Nanobody variants against a YbgC/FadM family thioesterase

The target is a YbgC/FadM family acyl-CoA thioesterase from Spirochaetota: MKELRLKYKFNCRVYFSDTDAGGIVYHARYLDFAEHARTEALRSVFSSSQNELLSSDIAFVVKSINISYEKPGYLDDLITVETSLKEAKKFSAIFLQEVKRGDDILALLEVKVAAISLSKKRPVLIPEEIINALSI

The starting nanobody, numbered sequentially rather than by an antibody scheme, is: QVQLVESGGGLVQAGGSLRLSCAASGSTSGILVDGWYRQAPGKQRELVAAIYRRGDIVYADSVKGRFTLSRDNAKNTVYLQMNSLKPEDTAVYYCNVVAKKFYWGQGTQVTVSS

The predicted pose of the binder on its target:
């Protein structure tokens, strides 16, 4: 795969509720930061409910996550989650995500998702327009 | 289903400016991303700038701060304002829209002389 893809950036603040005693980000909170970032990347394609044609009944569910913790995050940090699409197949996609504070990488994630129909509760093909939009 | 009409290319001295325009017509309601790509001789086509339907804009690192993408939704037209042009910006620039498939303009030559 030729890597000319631009990363989608999502900024968020570390709040008290994201930390353990001592003000260090609790490890599980990185999964939430990453999820929010993936949601915002997908939202960049859909600006409103009028863009619900095919995708309104499609949800991405996580099949697996690989995460490594590189440096601690602290209370009141401003972090950026950078999201890119590593690969896409008919029914699944893999996202690469970097949780950063400035130039420091706090966590690295590889997230495999699958598309399902919410109403029919079964696998569905990922709409080509979504893949195309995320692959620019 | 989507037709793209590009304009605004040409020859300019280094440090100069150009504004590219791309008007879309036809079945435009399914467009999710509008943008510009470029291809220099012997190189692969690369993304220059894109604007998502929600309004988020992304730029290639090589053009950040020098190029500005904007969209006029009433006219279904996107503009690429290119300032502080460099000889390495010389390329054929292609308008692109993304829907169920990628649609491309015919390309417009931009040549930046030293």
């Amino acid at each position: 795969m030729k890597e000319l893809r631009l990363k989608y950036k999502f900024n968020c603040r570390v709040y008290f509720s994201d930390t353990d005693a001592g003000g260090i980000v609790y490890h599980a909170r990185y999964l939430d930061f990453a999820e929010h970032a993936r949601t915002e990347a997908l939202r960049s394609v859909f600006s409103s409910s009028q863009n619900e044609l095919l995708s309104s009944d499609i949800a991405f569910v996580v099949k697996s996550i690989n995460i490594s913790y590189e440096k601690p995050g602290y209370l009141d940090d401003l972090i950026t989650v950078e999201t890119s699409l590593k690969e896409a197949k008919k029914f699944s996609a893999i996202f690469l995500q970097e949780v950063k504070r400035g130039d420091d990488i706090l966590a690295l994630l590889e997230v495999k998702v699958a598309a399902i129909s919410l109403s029919k509760k079964r696998p569905v093909l990922i709409p080509e327009e979504i893949i195309n939009a995320l692959s620019i | 289903q989507v037709q793209l009409v590009e304009s605004g290319g040409g020859l300019v001295q280094a440090g100069g400016s150009l504004r590219l325009s791309c008007a879309a017509s036809g079945s435009t309601s399914g467009i999710l991303v509008d943008g510009w790509y470029r291809q220099a001789p012997g190189k692969q086509r690369e993304l220059v700038a894109a604007i998502y339907r929600r309004g988020d804009i992304v730029y290639a690192d090589s053009v950040k701060g020098r190029f500005t993408l904007s969209r006029d939704n009433a006219k279904n037209t996107v503009y690429l304002q290119m300032n502080s042009l460099k000889p390495e910006d010389t390329a054929v620039y292609y308008c692109n829209v993304v829907a169920k498939k990628f649609y491309w303009g015919q390309g417009t030559q931009v040549t930046v002389s030293s």

All structures and effects on binding described here are computed, not measured.

1. Introducing A50M, Y52L, Y59F and K101Q is predicted to lower binding. The variant cannot be placed reliably on the target, so its contacts are unknown. Of the four original residues, only Y52 in CDR2 makes substantial contact, lying against target S44, V45 and I136. Losing that ring may matter, but no single mutation can be blamed.

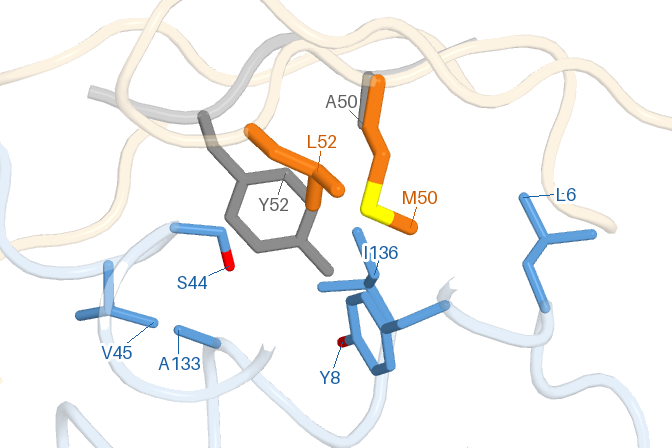
Y52L and A50M, overlaid on the earlier pose near target S44, V45 and I136, with old side chains gray, new ones orange and target residues blue. Throughout, dashed lines are the polar contacts of just the one model drawn; the discussion ignores those that don't recur across predictions.

2. Against the target, L32N, Y52N and R54L make for a worse predicted binder, again without a dependable pose. In the start, CDR1's L32 rests on target V45, E129 and A133, and CDR2's R54 forms a salt bridge with target E40. This variant gives up that charge pair and two large hydrophobic side chains at once.

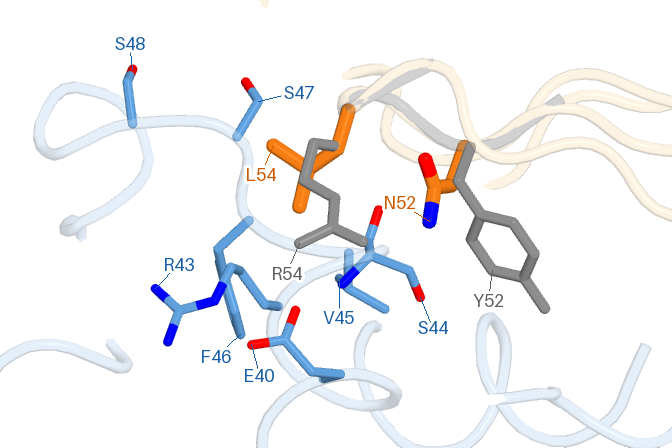
Y52N and R54L, overlaid on the earlier pose near target E40, R43, S44 and V45.

3. L32N with Y52N seems to diminish predicted affinity, and no clear pose emerges. Both original residues touch target V45, so two small amides may cover that nonpolar patch poorly. Keeping binder R54 does not rescue the pair.

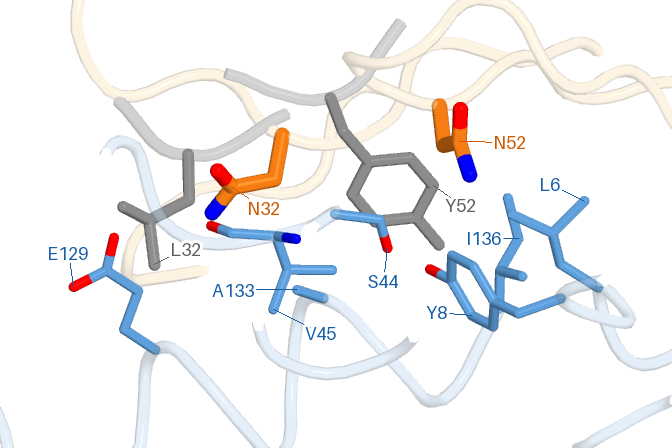
L32N and Y52N with target S44, V45, A133 and I136.

4. In silico, L32N with R54L should lower affinity. The binding mode is uncertain even with binder Y52 in place. L32N is common to the last three variants, which makes it a suspect, though it never appears alone.

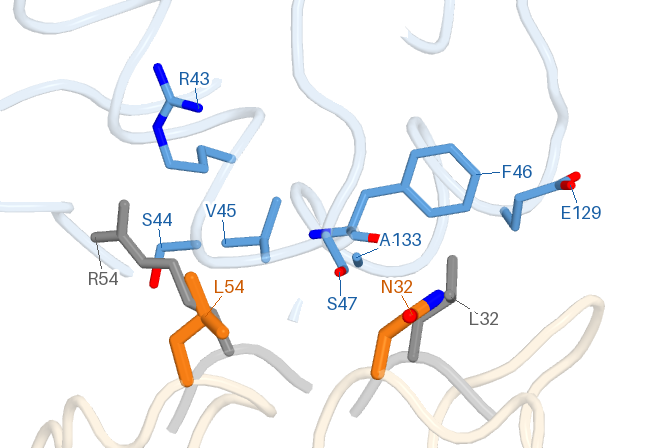
R54L and L32N with target R43, S44, V45 and A133.

5. The model suggests that Y52I with R54G hinders recognition of the target, leaving no trustworthy pose. Isoleucine is hydrophobic but lacks tyrosine's reach, and glycine removes the side chain that paired with target E40 while loosening CDR2. The start remains the running best.

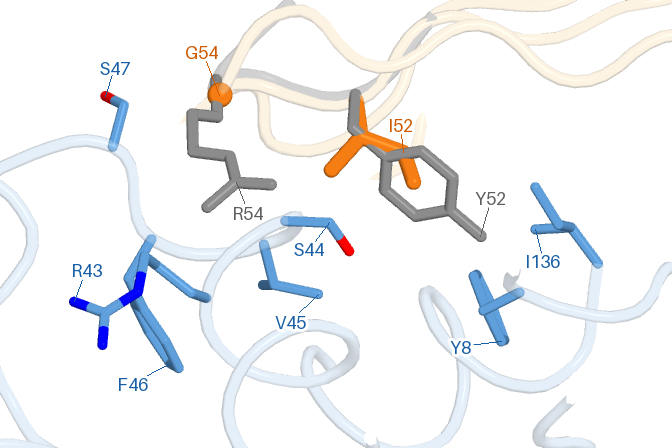
Y52I and R54G, overlaid on the earlier pose near target R43, S44, V45 and I136.

6. Modeling suggests that, with Y52N and R54L, the binder gains a great deal of affinity. The pose shifts: N52 now sits against target L6 and Y8, and L54 against target Y8 and S44. Binder D56 lies along target K9 and hydrogen-bonds to its backbone, while framework L47 moves from target L6 to L4.

The salt bridge is gone, as is binder K100's backbone hydrogen bond to target N132. However, R54 also sat near the like-charged target R43, and smaller, neutral residues plausibly let CDR2 settle against the target's N-terminal stretch. Variant 2 differs only by L32N, so that mutation hurts in this background. Y52N and R54L are carried forward.

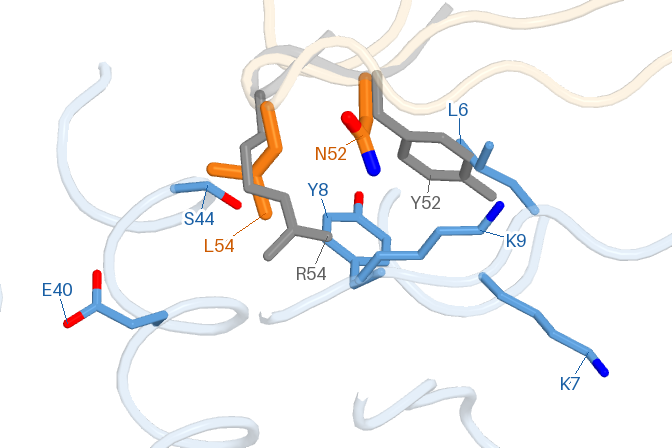
R54L and Y52N with target L6, Y8, K9 and S44, the old binder overlaid on the new pose.

7. Introducing G30N, L32N and F102H is predicted to raise binding. N32 keeps leucine's contacts with target V45 and A133, N30 has no stable partner, and H102 leaves target N132 to graze I136. Binder K100 regains its backbone hydrogen bond, while N52 loses target L6 and V98 loses target A133. These contacts do not explain the gain well, but the effect of L32N evidently depends on the rest of the sequence. All three mutations join the running best.

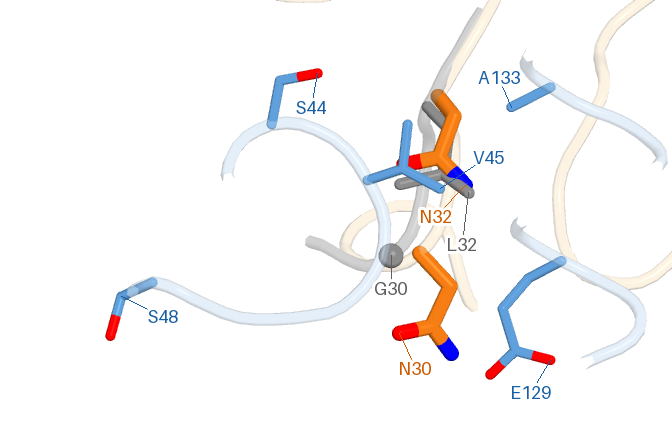
L32N and G30N with target S44, V45, E129 and A133.

8. Against the target, N32L and N52Y make for a much worse predicted binder, with no reliable pose. Both restore starting residues. Leucine at 32 was compatible with the shifted pose in variant 6, so the likelier problem is a tyrosine too bulky for N52's place beside target Y8.

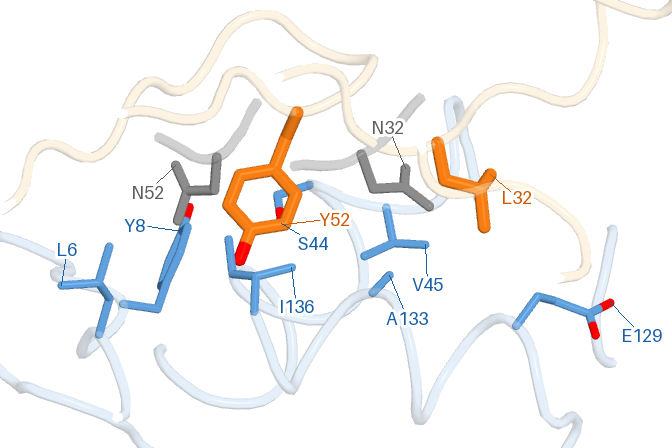
N32L and N52Y with target L6, Y8, V45 and A133.

9. L54R with D56E seems to diminish predicted affinity sharply, and the complex becomes uncertain. Arginine puts a charge where leucine lay against target Y8 and S44. Glutamate keeps aspartate's charge, but its extra carbon could misplace the group that hydrogen-bonds to the backbone of target K9.

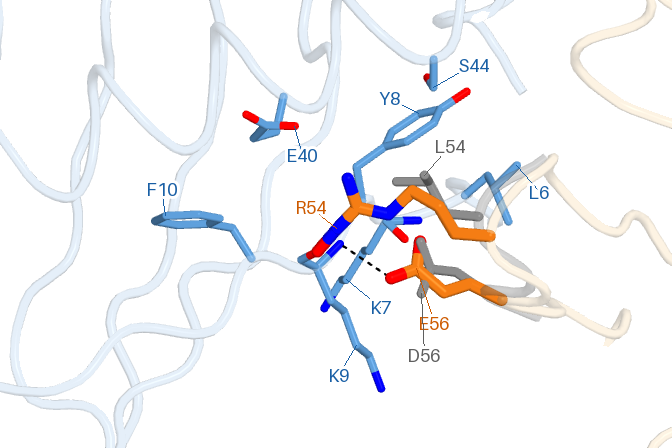
D56E and L54R with target Y8, K9, E40 and S44.

10. In silico, V33I, R53L and D56H should greatly lower affinity. No convincing pose is found. In the running best, V33 nestles among target L6, A133 and I136, while R53 and D56 hydrogen-bond to the backbones of target S44 and K9, respectively. The variant may crowd the first site and break both bonds.

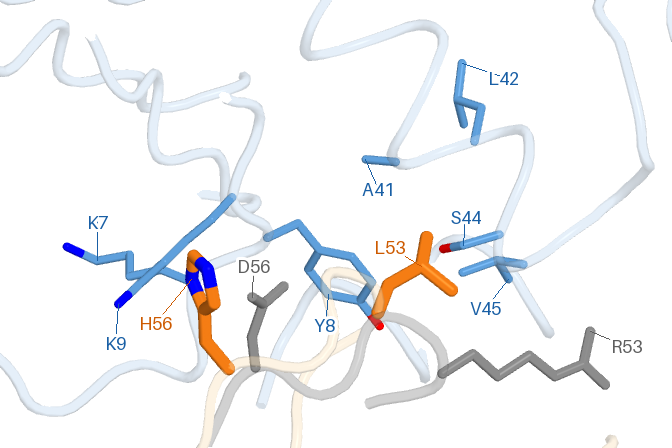
R53L and D56H, overlaid on the earlier pose near target K9, S44 and V45.

11. The model suggests that T28I, N30S, L54Q and I57K enhance recognition of the target. S30 now touches target F46, and binder N32 gains a hydrogen bond to that residue's backbone. Binder R53 trades its bond and contact with target S44 for F46 as well.

Q54 keeps target S44 but loses Y8, I28 has no lasting contact, and K57, like the isoleucine before it, only brushes target L6. The gain plausibly comes from closing in on the target's F46 loop. All four mutations are carried forward.

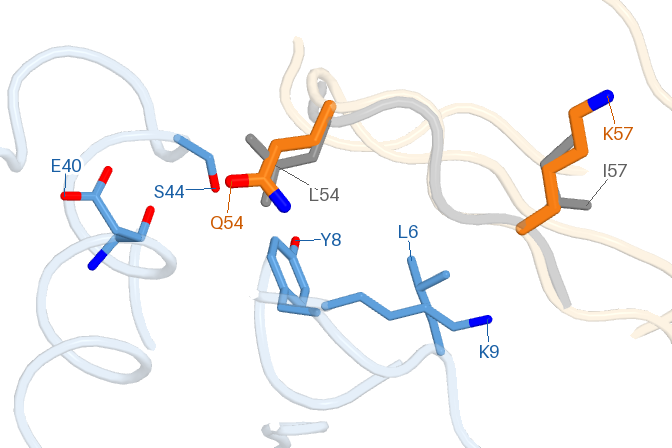
L54Q and I57K with target L6, Y8 and S44.

12. Modeling suggests that, with S29M, S30Y, Q54H and V58Q, the binder loses much of its affinity, and its placement becomes unreliable. Two large side chains replace serines near target F46, and a ring replaces the glutamine on target S44. A polar amide also replaces V58, which lay across target L4, R5 and L6. Crowding or lost hydrophobic contact could be responsible.

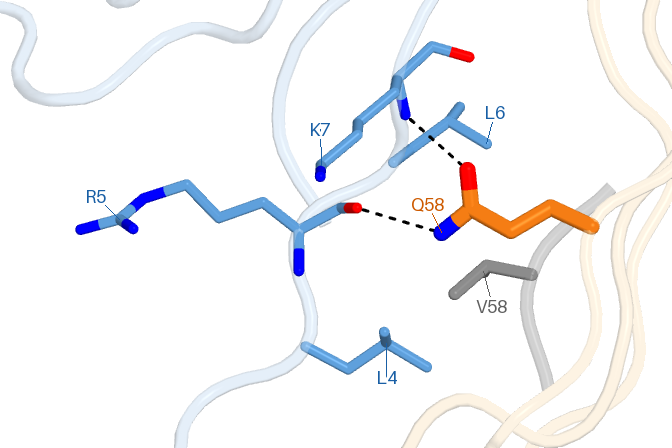
V58Q with target L4, R5, L6 and K7.

13. Introducing V33T, R53F, K57R and V98F is predicted to lower binding steeply. T33 only skims target L6 and Y8, losing valine's snug fit, and F53 moves from target F46 to Y8 and S44. Binder S30 and N32 also let go of F46, and R57 stays marginal.

F98 adds contact with target A133, and binder N32 and N52 form new hydrogen bonds to target Y8 and the K7 backbone, respectively. These apparently cannot replace the hydrophobic fit and the hold on the loop.

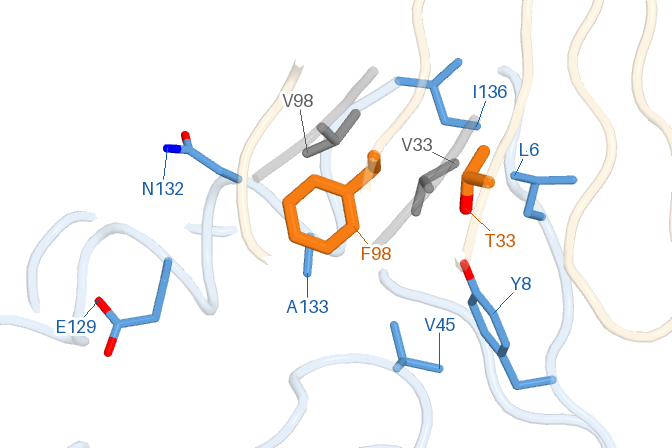
V98F and V33T with target L6, N132, A133 and I136.

14. Against the target, N32L, N52Y, Q54G and V58Q make for a far worse predicted binder, with no settled pose. This repeats the reversions of variant 8, and leucine's side chain cannot make a hydrogen bond like N32's to target F46. The side chains that contacted target S44 and L4 to L6 are replaced too.

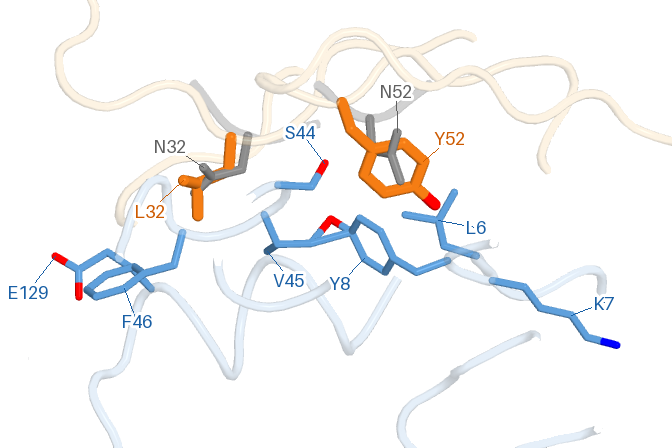
N32L and N52Y with target Y8, V45 and F46.

15. N32S, R53K, D56N and A99E seem to diminish predicted affinity. S32 keeps only target A133, K53 moves to target S44, and binder S30 also loses target F46. N56 still touches target K9 but bonds to the K7 backbone instead, and E99 finds no partner. Even conservative swaps release the F46 loop, and a new bond from binder N52 to target K7 does not appear to compensate.

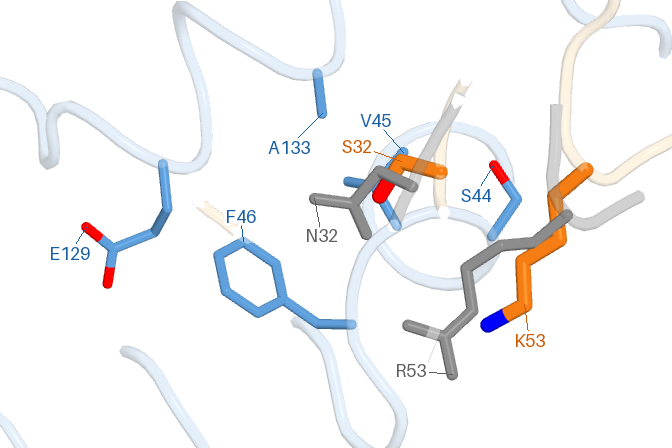
N32S and R53K with target S44, V45, F46 and A133.

16. In silico, S30N with Q54L should lower affinity. L54 still touches target S44, and binder N30 and R53 gain hydrogen bonds to the backbones of target V45 and S44, respectively. Yet binder residues 30, 32 and 53 all lose target F46. Since this undoes half of variant 11, it supports a role for S30, Q54 or both in that gain.

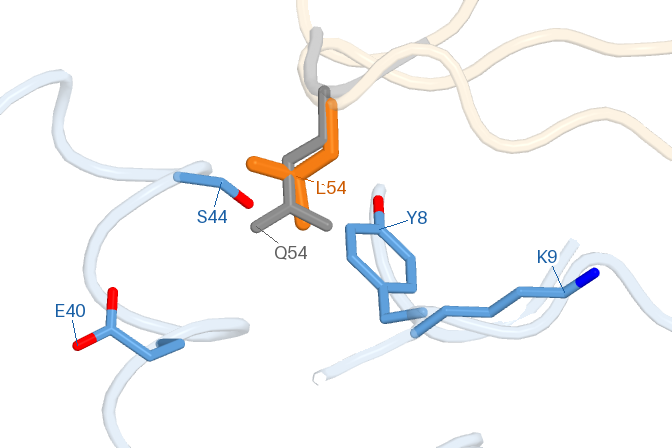
Q54L with target Y8, K9, E40 and S44.

The best design overall is variant 11, predicted to bind far better than the start and through a confidently modeled interface: QVQLVESGGGLVQAGGSLRLSCAASGSISSINVDGWYRQAPGKQRELVAAINRQGDKVYADSVKGRFTLSRDNAKNTVYLQMNSLKPEDTAVYYCNVVAKKHYWGQGTQVTVSS

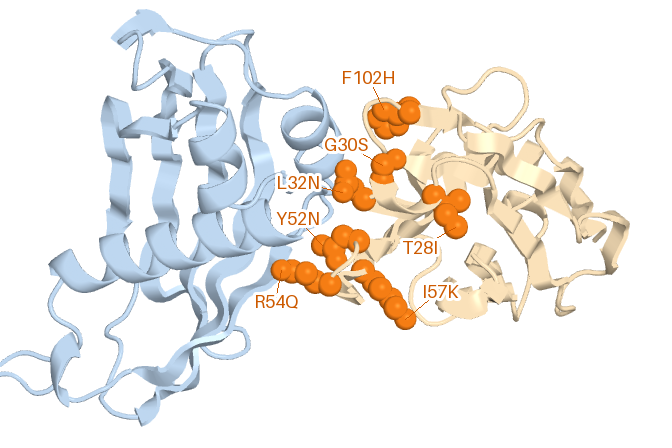
The final complex, with the target pale blue, the binder pale orange and side chains that differ from the start as orange spheres.

The predictions favor a binder that holds three parts of this target. On the N-terminal stretch, they favor hydrophobic binder L47 and V58 against target L4 to L6, a compact N52 beside target Y8, and D56 bonded to the target K9 backbone. Around target S44 to F46, they favor a small S30, a hydrogen-bonding N32, a long R53 and a neutral Q54. At the C-terminal end, binder V33 bridges target L6, A133 and I136, while V98 and the K100 backbone engage target N132.

In this pose, the predictions argue against restoring tyrosine at binder position 52 or arginine at 54, adding bulk at 30, changing the valines at 33 and 58, or replacing D56. Extra hydrogen bonds do not appear worth losing target F46. Because the mutations come in groups, these preferences are best read as applying to combinations.